# A helical minibinder against a DUF2062 protein from Nitrospira

The starting design is a 72-residue minibinder that lays two helices against a largely helical DUF2062 domain-containing protein from Nitrospira. All structures here are predicted, and every verdict on binding is computed from them, not measured.

Target sequence: MPDDMNDRLTLGTTLLVIHSFASFLTFLYCHINTESQAVFAYFLFLIVDAPTLPWAFEIEGKIGFLSPLADAWTNVWYYGHQGVNLRAFILTAIFGGLHWFAIGNLLTYLFRQIHQRLQRQPTSSTVQSL

Starting binder: MLEKLAKATIKMFRDYFKAVDEIQNSGLSDDEKDERIADAAEDIMYSASHNWVAILTGEASPELEAELDAIN

Computed backbone of the complex, before any changes:
Amino acid sequence: MPDDMNDRLTLGTTLLVIHSFASFLTFLYCHINTESQAVFAYFLFLIVDAPTLPWAFEIEGKIGFLSPLADAWTNVWYYGHQGVNLRAFILTAIFGGLHWFAIGNLLTYLFRQIHQRLQRQPTSSTVQSL
Amino acid sequence: MLEKLAKATIKMFRDYFKAVDEIQNSGLSDDEKDERIADAAEDIMYSASHNWVAILTGEASPELEAELDAIN
């Protein structure tokens, strides 16, 4: 049945794309804004993408895996918030995106399980025709 | 646990706006203020994330617990 395959792939991918678009618009807003207060928008992503994004920030805060990239980006633009913006964007886009992709796939799986259980009611079989 | 997570979220916003207010009221130049605000925002994102992880894992310090209880 083609609908089962499409539902599984479409929902997870759709949530990923919506989230990626929202995070990219946030990055652009913070990039073009000359005031550092613009990065406040990422506090909202910490809430929306919980608990995945807080875990990602915890790990990055301890390891500093993106620090060289953030520093290099700041040097190109000479505004300190540009590095903060880039690091927050990378974490948000990747781990927040994975968060919503997983939610979409989980929801598709659960809806299929509910649908299958509603279809377990027996119906007359035509296997014995003739 | 949900109440503690909500209080940690309130603390995150409170810490941010308090830091911004202190920096804006300083005698620093506009460029220095802007740099300090960016640093404060990043520091608070990391500390808030740590607090949420600590609450979720049952490892919140007594100091954090006391701060969260005081918010109510």
């Amino acid at each position: 049945m083609p609908d089962d395959m499409n539902d599984r792939l479409t929902l997870g991918t759709t949530l990923l794309v919506i989230h990626s678009f929202a995070s990219f618009l946030t990055f652009l807003y913070c990039h073009i804004n000359t005031e550092s207060q613009a990065v406040f928008a990422y506090f909202l992503f910490l809430i929306v993408d919980a608990p995945t994004l807080p875990w990602a920030f915890e790990i990055e805060g301890k390891i500093g895996f993106l620090s060289p990239l953030a520093d290099a980006w700041t040097n190109v633009w000479y505004y300190g918030h540009q590095g903060v913006n880039l690091r927050a964007f990378i974490l948000t886009a990747i781990f927040g995106g994975l968060h919503w992709f997983a939610i979409g796939n989980l929801l598709t799986y659960l809806f299929r399980q509910i649908h299958q259980r509603l279809q377990r009611q027996p119906t007359s079989s035509t296997v014995q025709s003739l | 646990m949900l109440e503690k997570l909500a209080k940690a979220t309130i603390k995150m916003f409170r810490d941010y706006f308090k830091a911004v207010d202190e920096i804006q009221n300083s005698g620093l130049s506009d460029d220095e203020k802007d740099e300090r605000i960016a640093d404060a925002a990043e520091d608070i994102m990391y500390s808030a994330s740590h607090n949420w992880v600590a609450i979720l894992t049952g490892e919140a310090s007594p100091e954090l617990e006391a701060e969260l209880d005081a918010i109510n």

The binder's first helix presents T9, M12, F13, Y16 and F17 to a hydrophobic patch formed by target F40, F43 and I47. Its second helix runs from target S36, past H81, V84 and R87, to the surface around P54, W55 and F57. Each mutant is compared with the parent sequence, meaning the best design up to that point.

## F17E

Binder F17, on the first helix, rests against target F40. If glutamate is introduced here, the predicted verdict is impaired binding. E17 finds no lasting partner, and binder D34 loses its packing against target S36. A charge is probably unwelcome beside this aromatic patch.

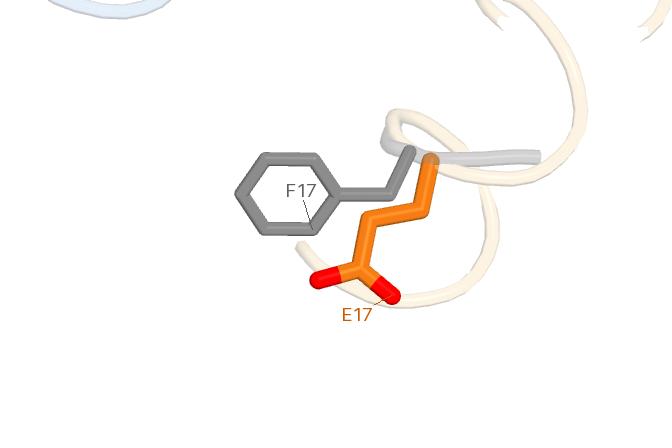
F17E with the old binder laid onto the new pose, in the close-up colours of gray for the old side chain, orange for the new and blue for target residues, none of which is near enough to draw here. Dashes in these pictures mark polar contacts in a single prediction; the text counts only contacts that most of the models share.

## L28D

Binder L28 lies in a loop and has no regular contact with the target. The computed effect of L28D is neutral. Aspartate also stays clear of the interface, which likely explains the tolerance, and the parent sequence keeps leucine.

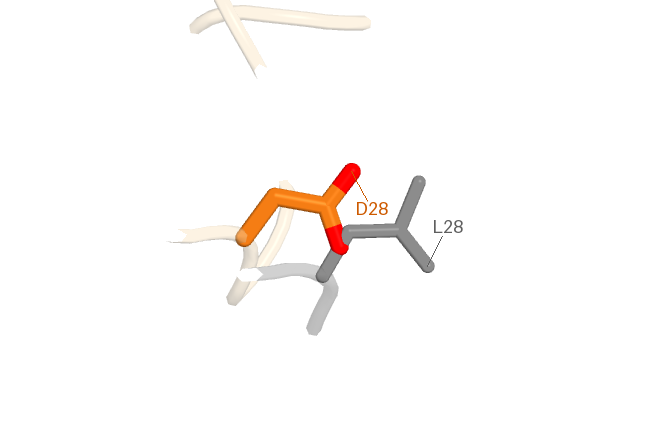
L28D, with no target residue close enough to be drawn.

## A38E, E42R and V53L

On the binder's second helix, A38 touches target H81, E42 lies against V84 and forms a salt bridge with R87, and V53 meets W55 and E58. This mutant is predicted to grip the target far less firmly, and it yields no reliable bound structure. Arginine at 42 would set one positive charge against another, and the other two mutations add bulk, but their shares cannot be separated.

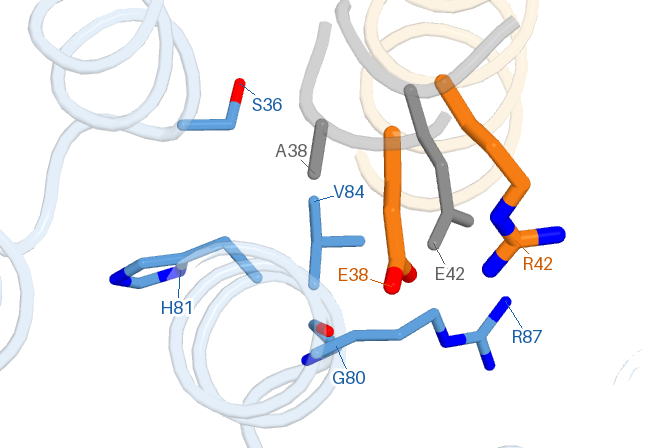
A38E and E42R with target S36, G80, H81, V84 and R87.

## T9Y

Binder T9 touches target I47 at the edge of the hydrophobic patch. If T9Y is made, binding is expected to be better. Tyrosine keeps I47, reaches target L46 and hydrogen-bonds to its backbone. Binder W52 also gains target P51, while binder V53 trades E58 for P54. A long ring with a polar tip seems to suit a site offering both nonpolar surface and an accessible backbone. Y9 joins the parent sequence.

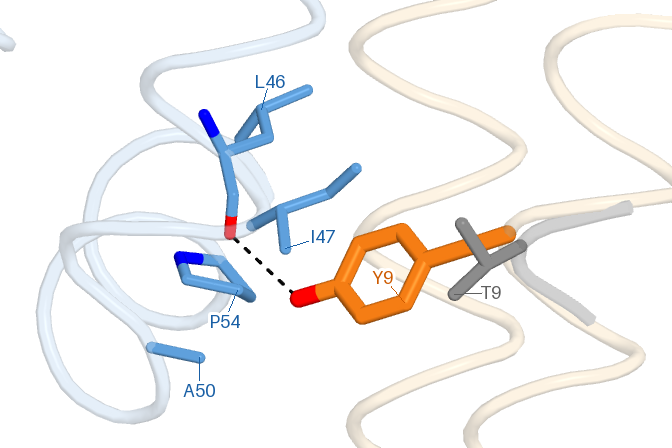
T9Y with target L46, I47, A50 and P54.

## Q24K

Binder Q24 only grazes target Q37. With lysine introduced, the prediction is essentially no change. K24 does hydrogen-bond to Q37, but a peripheral bond competing with water may be worth little. Glutamine stays.

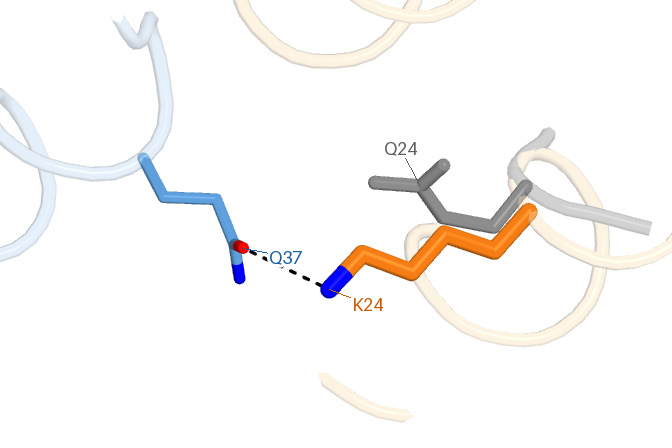
Q24K with target Q37.

## F17V

Binder F17 still leans on target F40. The modelled effect of F17V is neutral, so the parent sequence stands. Valine gives up the F40 contact, just as glutamate did. This suggests that the contact is dispensable and that glutamate's charge was the trouble, although that earlier mutant lacked Y9.

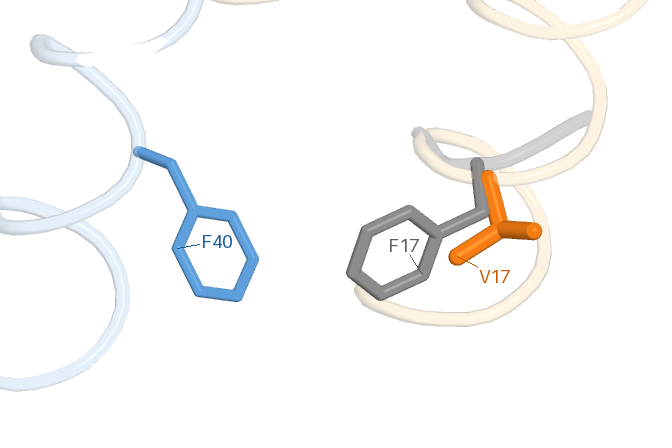
F17V with target F40.

## M12I, Q24L and D34P

Binder M12 contacts target F43, Q24 brushes Q37, and D34 hydrogen-bonds to both the side chain and the backbone of S36. Replacing all three gives a binder predicted to hold less firmly. I12 keeps F43, L24 has no steady partner, and P34 retains only a backbone hydrogen bond to S36. Binder E35 gains packing against target G80, but binder M45 loses target L46 and binder Y46 loses its bond to R87. The thinner network at S36 is a plausible cause, though no mutant isolates it.

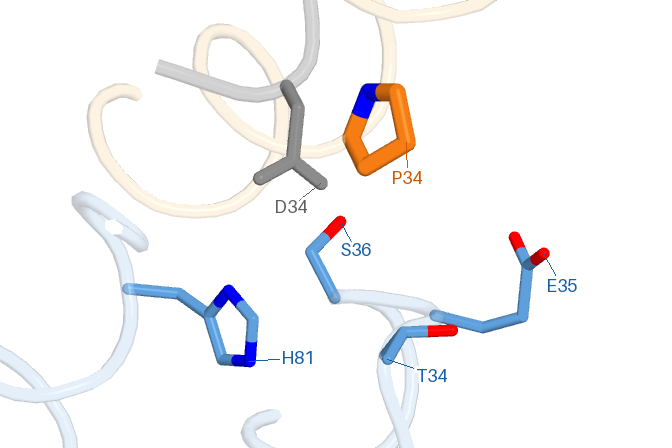
D34P with target T34, E35, S36 and H81.

## E42Q

Binder E42 sits against target V84 and pairs with R87. If it becomes glutamine, binding is likely to be poorer, according to the model. Q42 keeps V84 and hydrogen-bonds to R87, while binder D34 loses part of its hold on target S36. With the shape nearly unchanged, the missing negative charge is the likely cost.

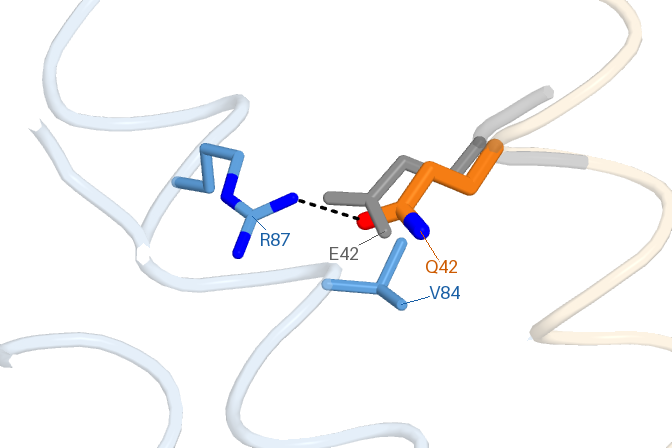
E42Q with target V84 and R87.

## D34L, S49Q and L56W

Binder D34 bonds to target S36, S49 nestles against P54 and F57, and L56 skims P51 and W55. The predicted verdict on the three mutations is severe impairment, with no dependable placement on the target. Leucine cannot make side-chain hydrogen bonds, and glutamine and tryptophan need more room than the residues they replace. Any of these could contribute.

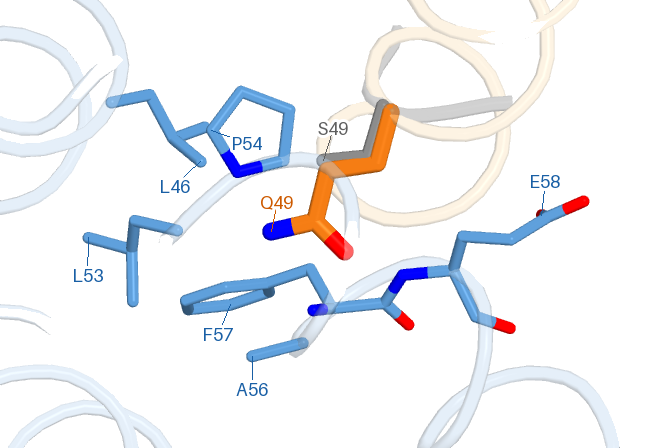
S49Q, with the mutant laid onto the earlier design's pose, among target L46, L53, P54, A56, F57 and E58.

## E42F

Here phenylalanine replaces binder E42, the neighbour of target V84 and salt-bridge partner of R87. The computed effect is unfavorable. The ring lies against V84, R87 and A88, but binder D34 loses packing with target S36 and binder S49 with F57. Extra nonpolar contact apparently cannot replace the ion pair, in agreement with E42Q.

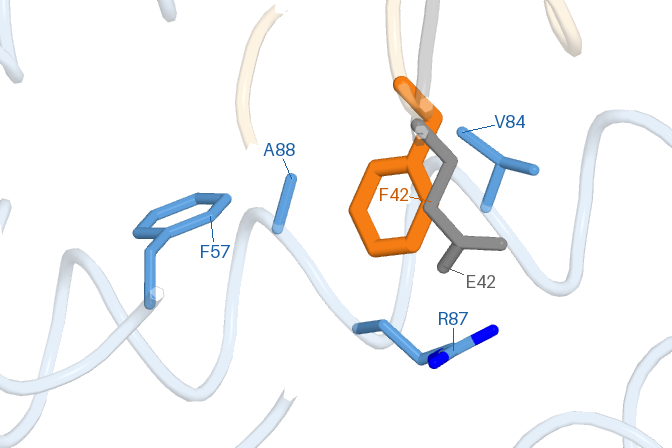
E42F with target F57, V84, R87 and A88.

## S49T

Binder S49 lies close against target P54 and F57. S49T yields a binder predicted to grip far less firmly, and no trustworthy complex emerges. Threonine adds just a methyl group, but its branch sits next to the backbone, where a tight interface may have no room. Crowding would also fit the result for the mutant containing S49Q.

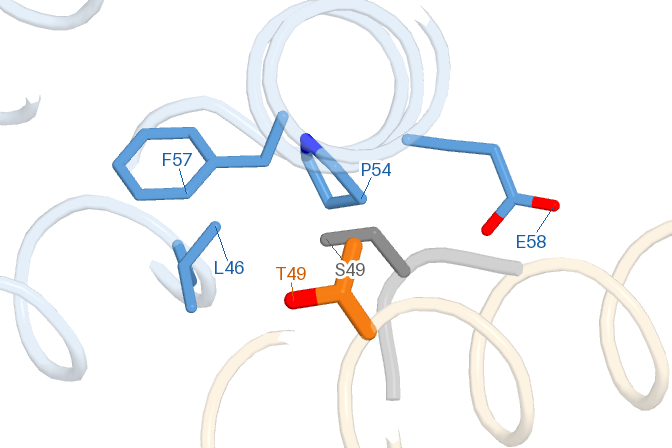
S49T with target L46, P54, F57 and E58.

## Y16F, D34N and L56Q

Binder Y16 covers target F40 and F43, D34 bonds to S36, and L56 only just reaches P51 and W55. If these three mutations are made, binding is expected to be better. F16 keeps both aromatic partners. N34 preserves the S36 network and adds a hydrogen bond to the backbone of target T34. Q56 hydrogen-bonds to W55, and binder V53 regains target E58.

Each change is chemically reasonable: phenylalanine sheds a hydroxyl at a greasy patch, and the two amides can both donate and accept hydrogen bonds. None can be credited alone, and all three enter the parent sequence.

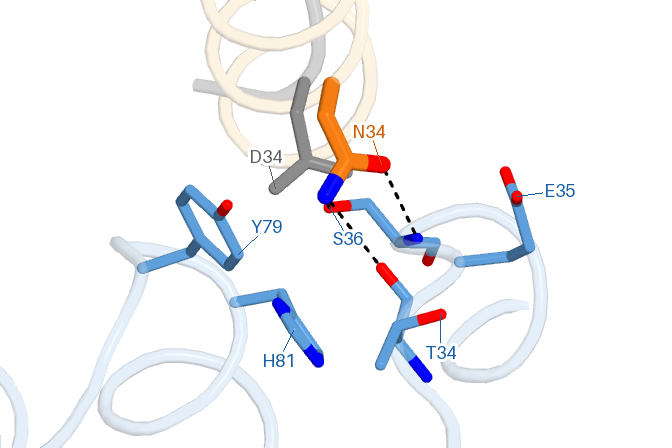
D34N with target T34, E35, S36, Y79 and H81.

## M12A, F13H and F16A

Binder M12, F13 and F16 all meet target F43, with both rings also touching F40 and F13 reaching I47. The predicted verdict for this mutant is impairment. The alanines keep their partners, but H13 holds only F43. Binder Y9 leaves target L46 for F43, and binder V20 and A41 contact F40 as F17 loses it. The helix seems to resettle around smaller, less hydrophobic side chains without recovering what they gave up.

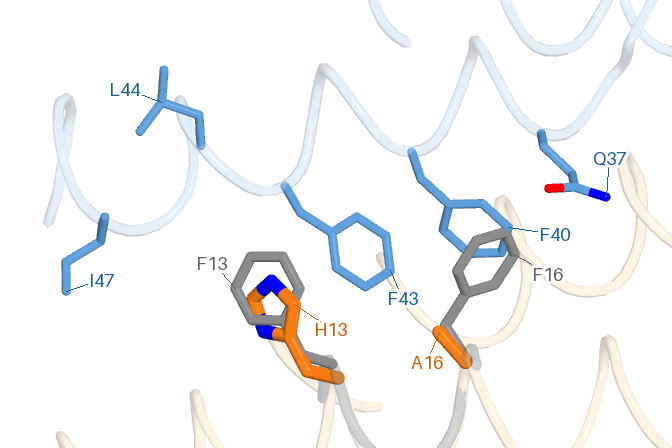
F13H and F16A with target Q37, F40, F43, L44 and I47.

## D31W

Binder D31, early in the second helix, has no consistent target partner. The modelled effect of D31W is favorable. Tryptophan settles against Y79 in a target loop, and the other contacts hold. The broad indole probably helps by extending the interface onto unused aromatic surface. W31 is carried forward.

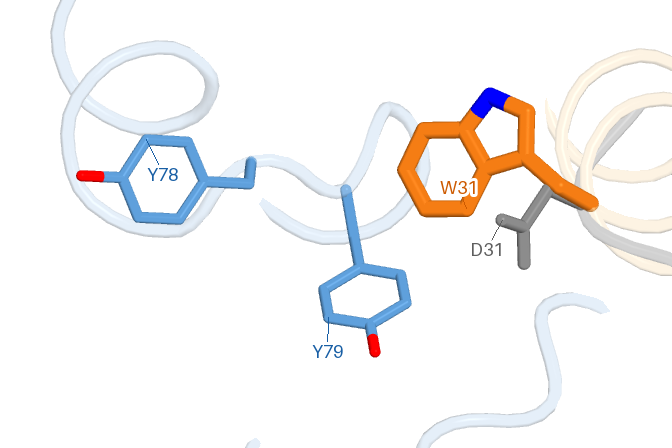
D31W with target Y78 and Y79.

## E35D

In the parent sequence, binder E35 hydrogen-bonds to the backbone of target G80. Aspartate here gives a binder predicted to hold less firmly. D35 hardly reaches G80, and binder M45 loses contact with target V39 and Y42. The charge is unchanged, so the shorter reach is a likely factor.

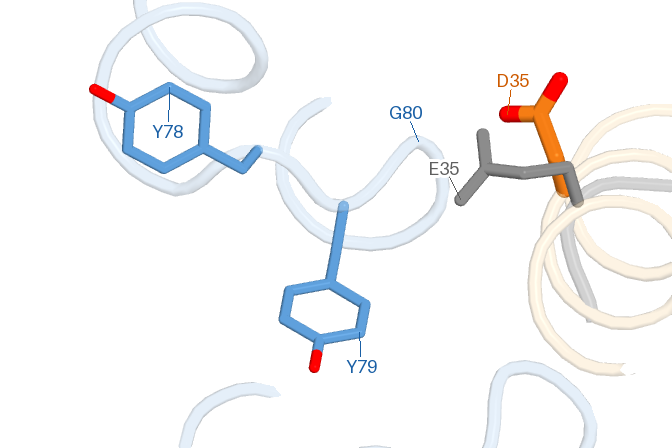
E35D with target Y78, Y79 and G80.

## F13V

Binder F13 spans target F40, F43 and I47. If F13V is made, binding is expected to be far poorer. Valine keeps the two phenylalanines but loses I47. Binder Y9 again abandons target L46 for F43, binder F16 moves from F43 to Q37, and a new bond from binder W31 to the backbone of target Y78 does not compensate.

Both replacements at position 13 lose I47 and come with a displaced Y9, suggesting that the phenyl ring sets the seating of the helix. The contacts do not explain why valine alone fares worse than the triple mutant containing histidine.

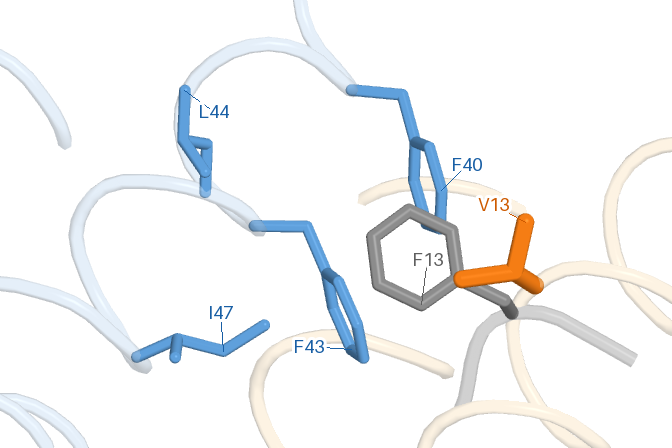
F13V with target F40, F43, L44 and I47.

## W31D, E35F and I44S

Binder W31 lies on target Y79, E35 bonds to the G80 backbone, and I44 touches F43. With these mutations introduced, the computed verdict is impairment. D31 loses Y79, F35 rests on G80 without a hydrogen bond, and S44 scarcely meets F43. Binder F13, N34 and M45 also lose packing with target F40, S36 and V39, respectively. Undoing D31W probably accounts for some of the decline, but the other mutations may add to it.

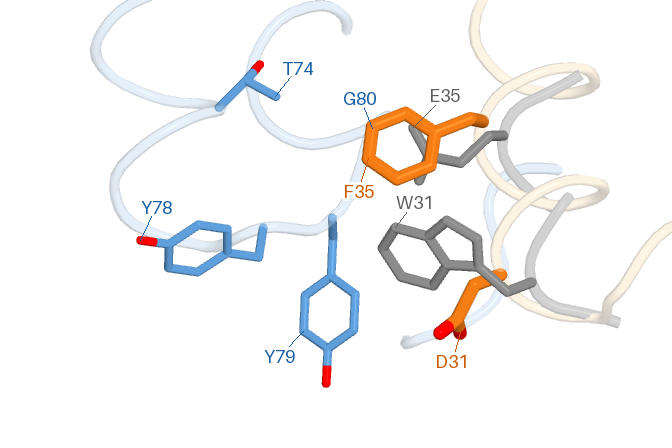
E35F and W31D with target T74, Y78, Y79 and G80.

## E35Q

Glutamine now replaces binder E35, the hydrogen-bond partner of the target G80 backbone. The predicted effect is unfavorable. Q35 keeps that bond, yet binder M45 again loses target V39 and Y42, so reach alone is not enough. Glutamate's length and charge may be needed together, though the contacts leave the role of the charge unexplained.

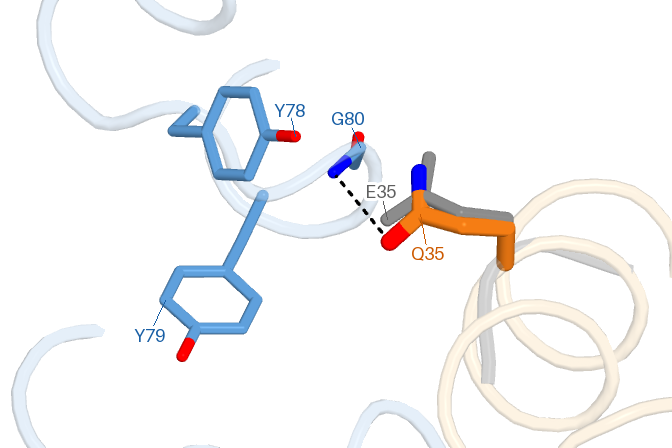
E35Q with target Y78, Y79 and G80.

## The resulting design

The best design carries T9Y, Y16F, D31W, D34N and L56Q. Its interface is modelled with confidence, and it is predicted to bind far better than the starting design.

Final binder: MLEKLAKAYIKMFRDFFKAVDEIQNSGLSDWEKNERIADAAEDIMYSASHNWVAIQTGEASPELEAELDAIN

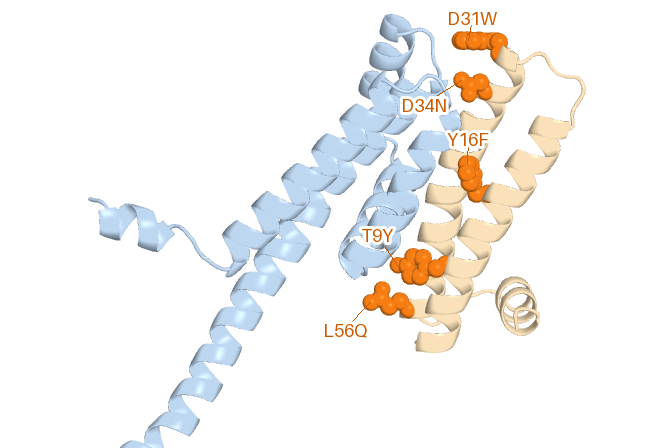
The whole final complex, with the target pale blue, the binder pale orange and side chains that differ from the start shown as orange spheres.

## What this target wants from a binder

The predictions favor large hydrophobic side chains over target F40, F43 and I47, above all phenylalanine at binder position 13, flanked in the best design by M12 and F16. Aromatic residues pay at the margins, with tyrosine at 9 reaching target L46 and tryptophan at 31 covering target Y79.

Along the second helix, they favor glutamate at 42 opposite target R87, glutamate at 35 beside target G80, and a small serine at 49 against target P54 and F57. Asparagine at 34 and glutamine at 56 supply hydrogen bonds to target S36 and W55, although their benefit is seen only as a set with F16. Binder M45, Y46, H50, W52 and V53 complete this face, but none is tested alone.

The changes to avoid, by these predictions, are shrinking position 13, enlarging 49, removing the charge at 42, shortening or neutralizing 35, and placing an acid at 17. Lysine at 24, aspartate at 28 and valine at 17 are tolerated but bring no computed gain.